The binder covered a patch of the PRC-barrel domain protein from Streptomyces made up of a strand and loop near the N terminus and a neighbouring surface of hydrophobic and acidic side chains.

Target sequence: MNRSEKPATTLSHGELPHPRGTLVRDTISERTGLLTGVLDERLKKSGNLVSRQAFMVPEGGGIEWDAPLDRVRPVEPGDTA

Starting antibody Fv: VH: EVQLVQSGAEVKKPGESLKISCKGSGYFLPFDFIGWVRQMPGKGLEWMGLIIIKKSYIEYSPSFQGQVTISADKSITTAYLQWSSLKASDTAMYYCARGKALNPSGIGSWGQGTLVTVSS VL: DIVMTQTPLSSPVTLGQPASISCRSSQSLVDGNGFTYLSWLQQRPGQPPRLLIYEVSNRYSGVPDRFSGSGAGTDFTLKISRVEAEDVGVYYCMQDLQHSGTFGGGTKVEIK

Predicted structure:
């Protein structure tokens, strides 16, 4: 019998904290982009959350990128003033 | 644009091993997946599982868990579907397809298919 | 697993006439954000599947506007306003709300 069992996980679409298209900033890299989605990774057996990743596209177009959701904050009006 | 090119048709006997491939060209985003789909002769489509190559994440449909192995080689952007011991019931067309894990964008890119025939 | 049920199984259609294909899911395909994870695929004879419609009603690039999708929740419809000879094939609905998708059983469209 296998006594060491790797936890299986699943990916699912996560709750967006802001509407799709909201301009956000990764608070570590300082990069900004339009929020397009969230992916949750959860343990299959318990349902416990392992990670949440936010996905963004650059405002001017280009390559989509991701960051941990808890690093991502909306850009407030006037933040660029 | 992404194109998916699959390995050629295979004729095998029961009990033999087999590894078929799906090579992607073009740009893959970090959470783009390659999925595998079975179509038995005259039947519909069945989702087998996926791999997110850049994240080394593999997810099997329940009915295929333990029946096949999905793997990849990141350096050549290639996904694999593998059997350790083929059965006659594995005779089917196998498609790979690329999708995005982000939102309801559907499965937009499909390989040409690999016909696998397993007969005594 | 989410079961996808398609009707009819076969749809023989006179050239130039409309076709309508129904798909029902065993549970809602709507996520917590209000997005609906329903797609339609076309498989022409001897060809791999191709995407027609995603997110219920969005036509994929290069898909003619005679194809339209509608529906909500668990009930969805694909319509072909005027069937052409190139539309012969099998049509599948698919859900990808979950990490791995499931397909409907398929609807064969053919010219009678």
């Amino acid at each position: 019998m296998n006594r060491s069992e790797k936890p299986a996980t699943t990916l699912s679409h996560g709750e967006l904290p802001h509407p799709r298209g909201t301009l956000v900033r990764d608070t570590i890299s300082e990069r900004t982009g339009l929020l397009t989605g969230v992916l949750d990774e959860r343990l299959k057996k318990s349902g416990n959350l392992v990670s949440r990743q936010a996905f963004m596209v650059p405002e001017g177009g280009g390559i989509e990128w991701d960051a941990p959701l808890d690093r991502v904050r909306p850009v407030e009006p006037g933040d660029t003033a | 644009e992404v194109q998916l090119v699959q390995s050629g048709a295979e004729v095998k006997k029961p009990g033999e091993s087999l590894k078929i491939s799906c090579k992607g060209s073009g740009y893959f985003l970090p959470f783009d997946f390659i999925g595998w789909v079975r179509q038995m002769p005259g039947k519909g489509l069945e989702w087998m599982g996926l791999i997110i190559i850049k994240k080394s994440y593999i997810e099997y449909s329940p009915s295929f868990q333990g029946q096949v192995t999905i793997s990849a080689d990141k350096s050549i952007t290639t996904a694999y579907l593998q059997w350790s011991s083929l059965k006659a019931s594995d005779t089917a067309m196998y498609y790979c397809a690329r999708g995005k894990a982000l939102n309801p964008s559907g499965i937009g890119s499909w390989g040409q298919g690999t016909l696998v025939t397993v007969s005594s | 697993d989410i079961v996808m049920t398609q009707t009819p199984l076969s749809s023989p259609v006179t050239l130039g006439q409309p076709a309508s294909i129904s798909c029902r899911s065993s549970q809602s395909l709507v996520d917590g954000n209000g997005f609906t994870y329903l797609s339609w695929l076309q498989q022409r004879p001897g060809q791999p599947p191709r995407l027609l419609i995603y997110e219920v009603s969005n036509r994929y690039s290069g898909v003619p506007d005679r194809f339209s999708g509608s529906g909500a929740g668990t009930d969805f419809t694909l319509k072909i306003s005027r069937v052409e000879a190139e539309d012969v094939g099998v049509y599948y609905c698919m859900q990808d709300l979950q990490h791995s998708g499931t397909f409907g059983g398929g609807t064969k469209v053919e010219i009678k």

All structures, and all effects on binding, were computed rather than measured. Binder residues carry H: or L: for the heavy or light chain, target residues have no prefix, and numbering is sequential along each chain.

The light chain initially held His13 and the loop running to Arg20, while the heavy chain covered Thr9 to Leu11, Leu39, Phe55, Glu64 and Asp66. Each mutant was made from, and compared with, the best design so far, called the incumbent. Only improvements were carried forward.

## Mutant 1: L:E55D

L:Glu55 in CDR-L2 formed a salt bridge with Arg20. Shortening it to aspartate was predicted to be harmless. The aspartate had no steady target contact, suggesting that the bridge contributed little in this design.

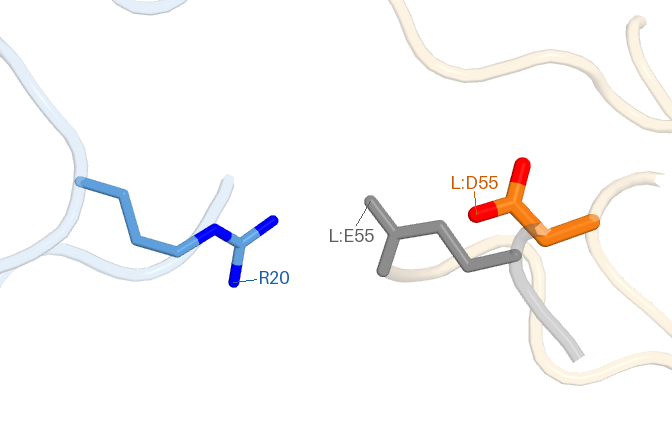
L:E55D beside Arg20, with the old side chain gray, the new one orange and target residues blue. These views use one predicted model apiece and draw its polar contacts as dashes; some don't hold up in repeat predictions, and the text doesn't count them.

## Mutant 2: L:N33Q

L:Asn33 in CDR-L1 hydrogen-bonded to the backbone of Gly14 and Leu16 and lay against Glu15 and Leu16. With glutamine, predicted binding was about the same. The longer amide kept only the bond and packing at Leu16, apparently an adequate hold on the loop.

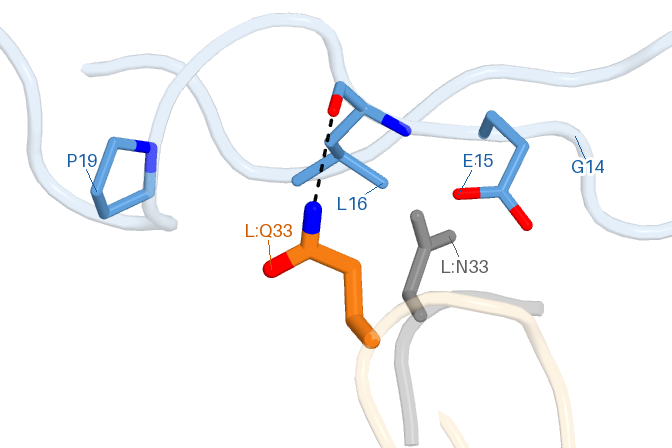
L:N33Q with Gly14, Glu15, Leu16 and Pro19.

## Mutant 3: H:F31N

H:Phe31 in CDR-H1 rested on Leu39, Phe55 and Asp66. Asparagine left predicted affinity essentially unchanged. It still touched Phe55 and added a hydrogen bond to Glu64, which may have offset the lost packing.

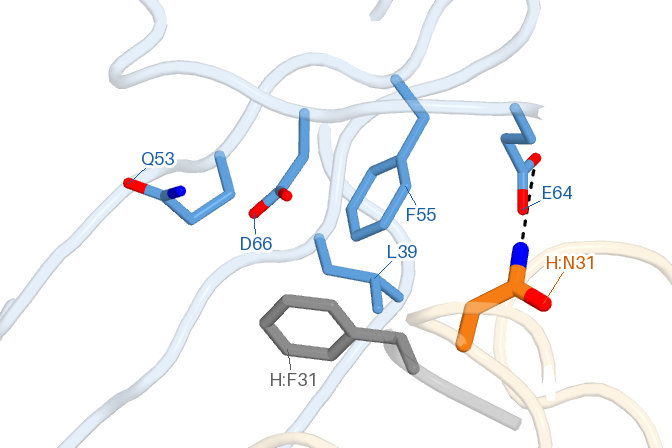
H:F31N among Leu39, Phe55, Glu64 and Asp66.

## Mutant 4: L:G32I

L:Gly32 in CDR-L1 had no persistent contact with the target. Isoleucine was predicted to strengthen binding, and this mutant became the incumbent. The new side chain lay against Glu15, and elsewhere H:Lys100 gained a salt bridge to Glu64. Covering more of the target loop was a plausible source of the gain.

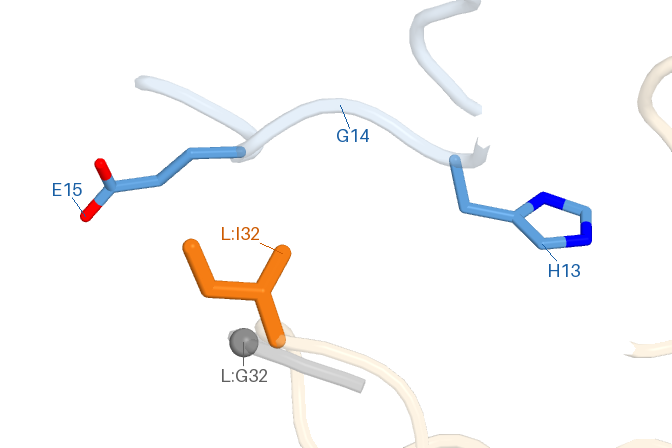
L:G32I beside His13, Gly14 and Glu15.

## Mutant 5: H:L102R

H:Leu102 in CDR-H3 sat against Gly37, Val38 and Phe55. With arginine, predicted affinity increased, and the change was carried forward. H:Arg102 packed against Leu39 and Phe55 and formed a salt bridge with Glu64. Arginine probably suited this mixed surface because its aliphatic stem could cover hydrophobic residues while its charged tip reached the carboxylate.

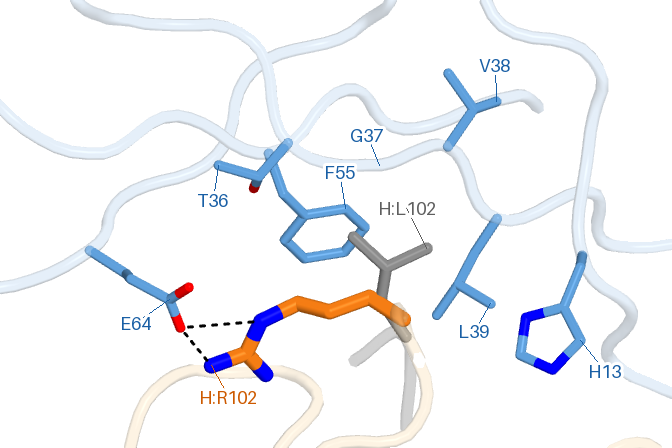
H:L102R with Gly37, Val38, Leu39, Phe55 and Glu64.

## Mutant 6: H:Y57F

H:Tyr57 in CDR-H2 lay along Thr10 and Leu11 and hydrogen-bonded to the Leu11 backbone. Removing its hydroxyl was predicted to be harmless. Phenylalanine lost the bond but preserved the packing, so the hydroxyl appeared dispensable.

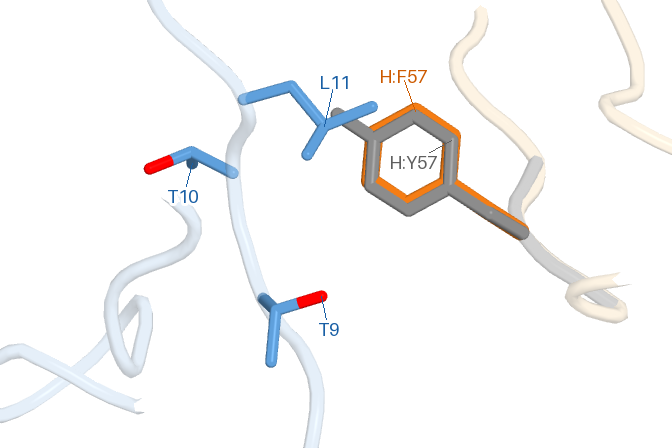
H:Y57F alongside Thr9, Thr10 and Leu11.

## Mutant 7: H:I52Y and L:L97Q

H:Ile52 in CDR-H2 only grazed Leu11, while L:Leu97 in CDR-L3 bonded to His13 through its own backbone. Substituting tyrosine and glutamine, respectively, was expected to reduce affinity. The tyrosine gained packing on Leu11 and a hydrogen bond to Asp66, but the glutamine lost the His13 bond. That loss may have outweighed the additions, although neither change was tested alone.

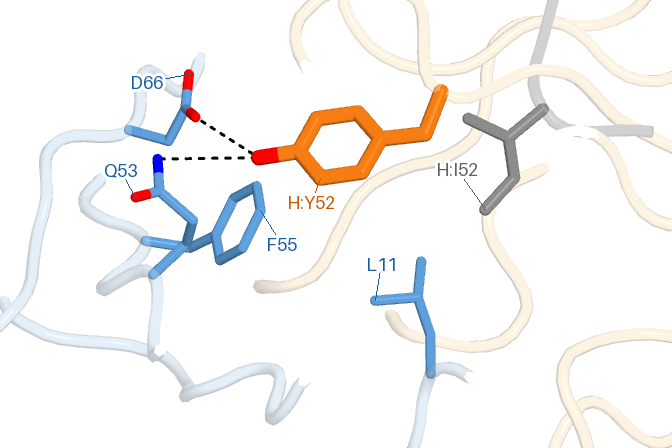
H:I52Y with Leu11, Gln53, Phe55 and Asp66.

## Mutant 8: H:A101G and L:E55S

H:Ala101 in CDR-H3 lightly touched His13 and Leu39, and L:Glu55 paired with Arg20. With glycine and serine in their places, predicted binding was much weaker. The Arg20 bridge disappeared, as did the bridge from H:Lys100 to Glu64 and the bond from L:His99 to Leu11. Since L:E55D had shed the Arg20 bridge harmlessly, that loss alone seemed a poor explanation. Glycine may have loosened CDR-H3, but the two effects could not be separated.

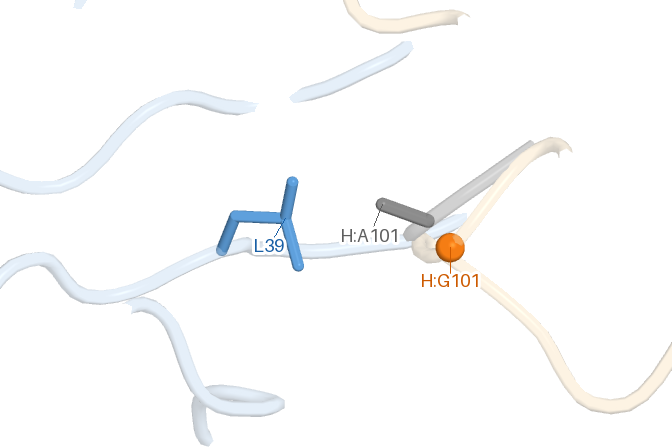
H:A101G near Leu39.

## Mutant 9: L:H99Q

L:His99 in CDR-L3 bonded to the Leu11 backbone and touched Leu11 and His13. Glutamine was expected to preserve affinity. It retained only the packing against Leu11, implying that the other contacts were not essential.

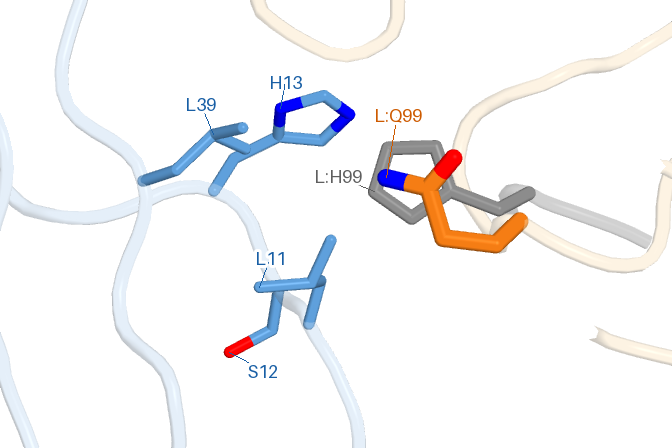
L:H99Q with Leu11, Ser12, His13 and Leu39.

## Mutant 10: L:H99N

The same histidine, contacting Leu11 and His13, was next replaced by asparagine. Predicted affinity held steady. The amide kept the bond to the Leu11 backbone and added one to Thr10, so this position seemed to accept several polar ways of meeting the strand.

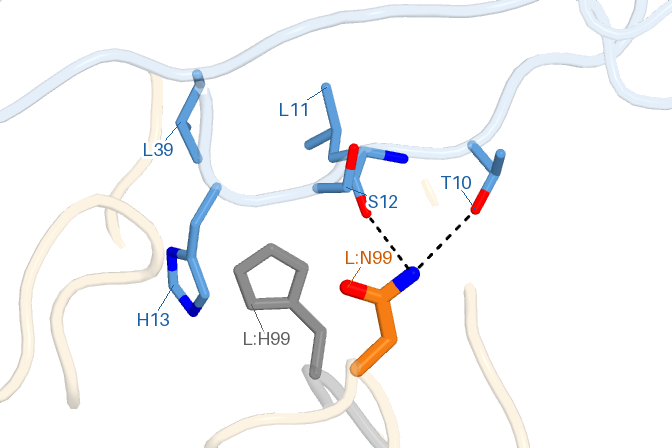
L:H99N with Thr10, Leu11, Ser12 and His13.

## Mutant 11: L:N33L

L:Asn33, bonded to the backbone of Gly14 and Leu16, was changed to leucine. Predicted affinity decreased sharply. Leucine made neither bond and lay against His13 instead, while H:Tyr57 shifted its hydrogen bonding from Leu11 to Thr9, suggesting an altered pose. Given that glutamine had been tolerated, the likely requirement was a polar group able to bond to the loop backbone.

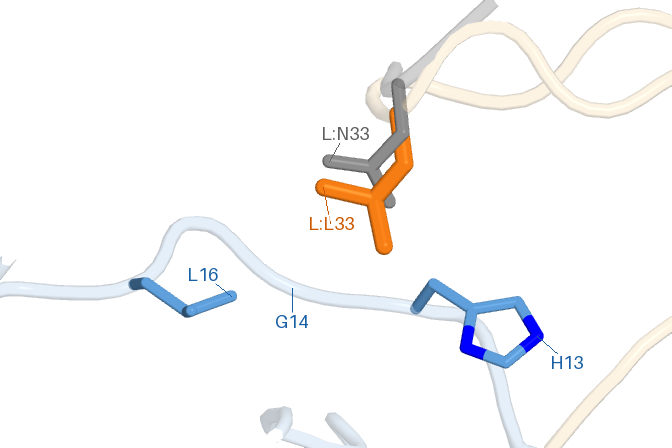
L:N33L near His13, Gly14 and Leu16, with the old binder superposed on the new pose.

## Mutant 12: L:F35T and L:L97I

L:Phe35 in CDR-L1 rested against Leu16 and Arg20, and the L:Leu97 backbone bonded to His13. Changing them to threonine and isoleucine was predicted to be harmful. Threonine scarcely reached Arg20, and isoleucine only brushed His13. Either the missing ring or the missing bond could have been responsible.

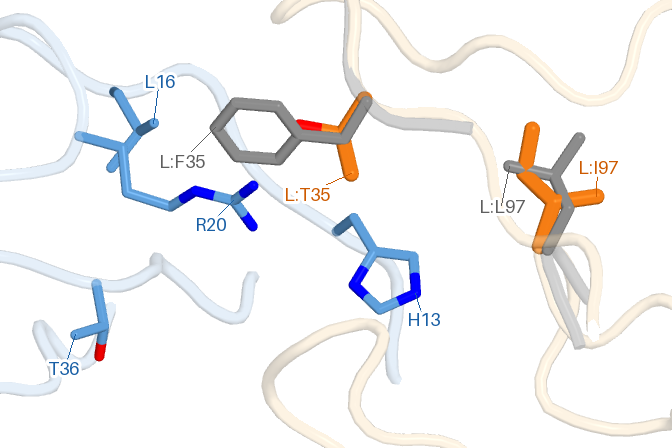
L:F35T and L:L97I with His13, Leu16, Arg20 and Thr36.

## Mutant 13: L:Y37L

L:Tyr37 in CDR-L1 both packed against His13 and hydrogen-bonded to it. Leucine was predicted to weaken binding. It made only marginal contact with His13, presumably because it lacked both the reach of the ring and its hydroxyl.

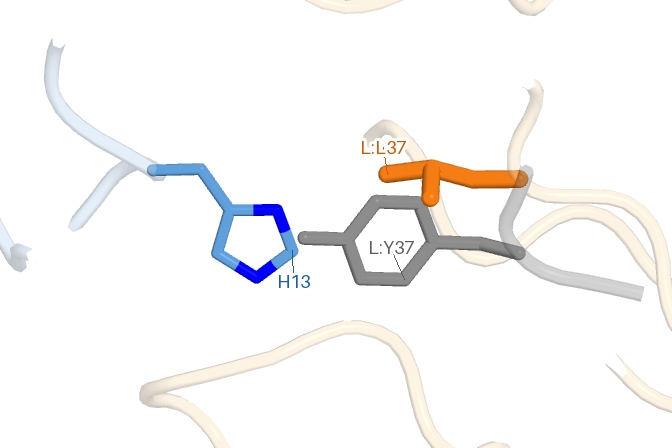
L:Y37L beside His13.

## Mutant 14: L:F35N

L:Phe35, lying against Leu16 and Arg20, was now changed alone, to asparagine. This was expected to reduce affinity greatly. Asparagine hardly touched Arg20, and the bridge from H:Lys100 to Glu64 was lost, as in the previous two mutants. A small polar side chain probably could not replace a broad ring covering the leucine and arginine. The contacts did not explain why the penalty exceeded that of the threonine double mutant.

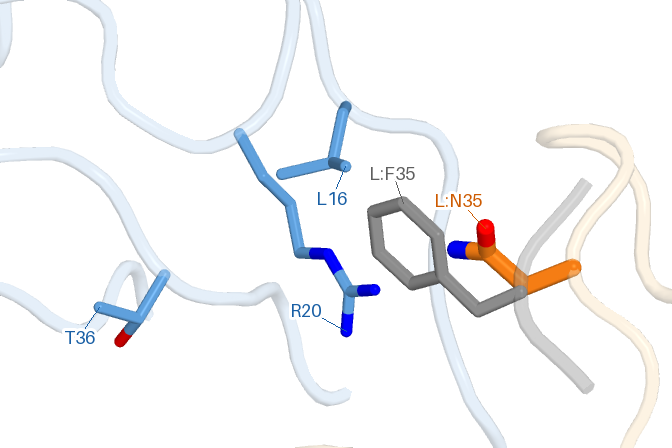
L:F35N with Leu16, Arg20 and Thr36.

## Mutant 15: H:F31Y and L:D96G

In the incumbent, H:Phe31 contacted Leu11, Leu39, Gln53 and Phe55, while L:Asp96 in CDR-L3 only skimmed His13. With tyrosine and glycine, respectively, predicted binding was stronger, and this mutant became the incumbent. H:Tyr31 lay against Gln53, Phe55 and Asp66, and the L:Gly96 backbone bonded to His13. H:Arg102 gained a hydrogen bond to Thr36, though it also approached the like charge of Arg20. Glycine may have let CDR-L3 settle against His13, and tyrosine may have suited the polar surroundings of Phe55, but the credit belonged to the pair.

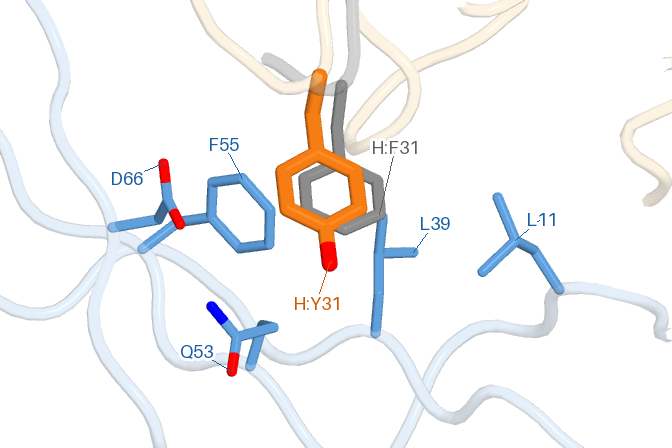
H:F31Y among Leu11, Leu39, Gln53, Phe55 and Asp66.

## Mutant 16: H:R102L and L:G96R

H:Arg102 bridged to Glu64, bonded to Thr36 and covered Gly37 and Phe55, while L:Gly96 bonded to His13. Restoring leucine at the first position and placing arginine at the second was predicted to weaken binding. Leucine kept much of the packing but neither polar interaction, and His13 lost its bonds to both position L:96 and L:Tyr37. The result agreed with the earlier preference for H:Arg102, although crowding by L:Arg96 may also have contributed.

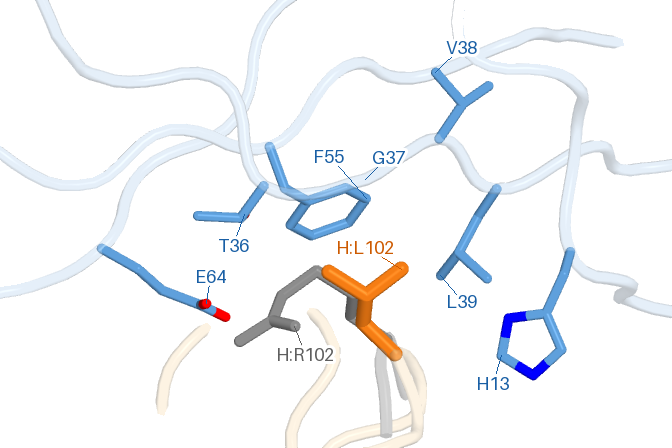
H:R102L with Thr36, Gly37, Leu39, Phe55 and Glu64.

## The resulting design

The best design was mutant 15, carrying H:F31Y, H:L102R, L:G32I and L:D96G. Its predicted binding was far stronger than that of the start, and its interface was modelled with confidence.

Final sequence: VH: EVQLVQSGAEVKKPGESLKISCKGSGYFLPYDFIGWVRQMPGKGLEWMGLIIIKKSYIEYSPSFQGQVTISADKSITTAYLQWSSLKASDTAMYYCARGKARNPSGIGSWGQGTLVTVSS VL: DIVMTQTPLSSPVTLGQPASISCRSSQSLVDINGFTYLSWLQQRPGQPPRLLIYEVSNRYSGVPDRFSGSGAGTDFTLKISRVEAEDVGVYYCMQGLQHSGTFGGGTKVEIK

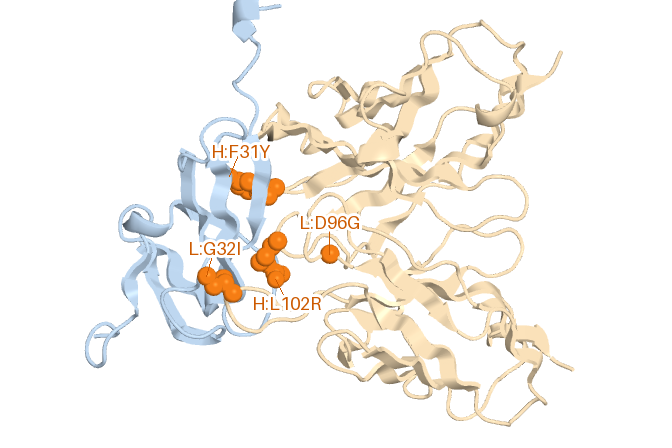
The final complex, with the target pale blue, the binder pale orange and side chains that differ from the start as orange spheres.

Against this target, the predictions favored a light chain fitted closely to His13 and the following loop: an amide at L:33 for the target backbone, an aromatic ring at L:35 over Leu16 and Arg20, tyrosine at L:37 for His13, and isoleucine at L:32 against Glu15. On the heavy chain they favored arginine at H:102, spanning Phe55 and Glu64. Tyrosine at H:31 and glycine at L:96 were favored together.

The models tolerated aspartate at L:55, phenylalanine at H:57 and either amide at L:99. They argued against leucine at L:33 or L:37 and small polar residues at L:35. With less certainty, because the changes came in pairs, they also disfavored glycine at H:101 with serine at L:55, and substitutions at L:96 or L:97 that cost a backbone bond to His13.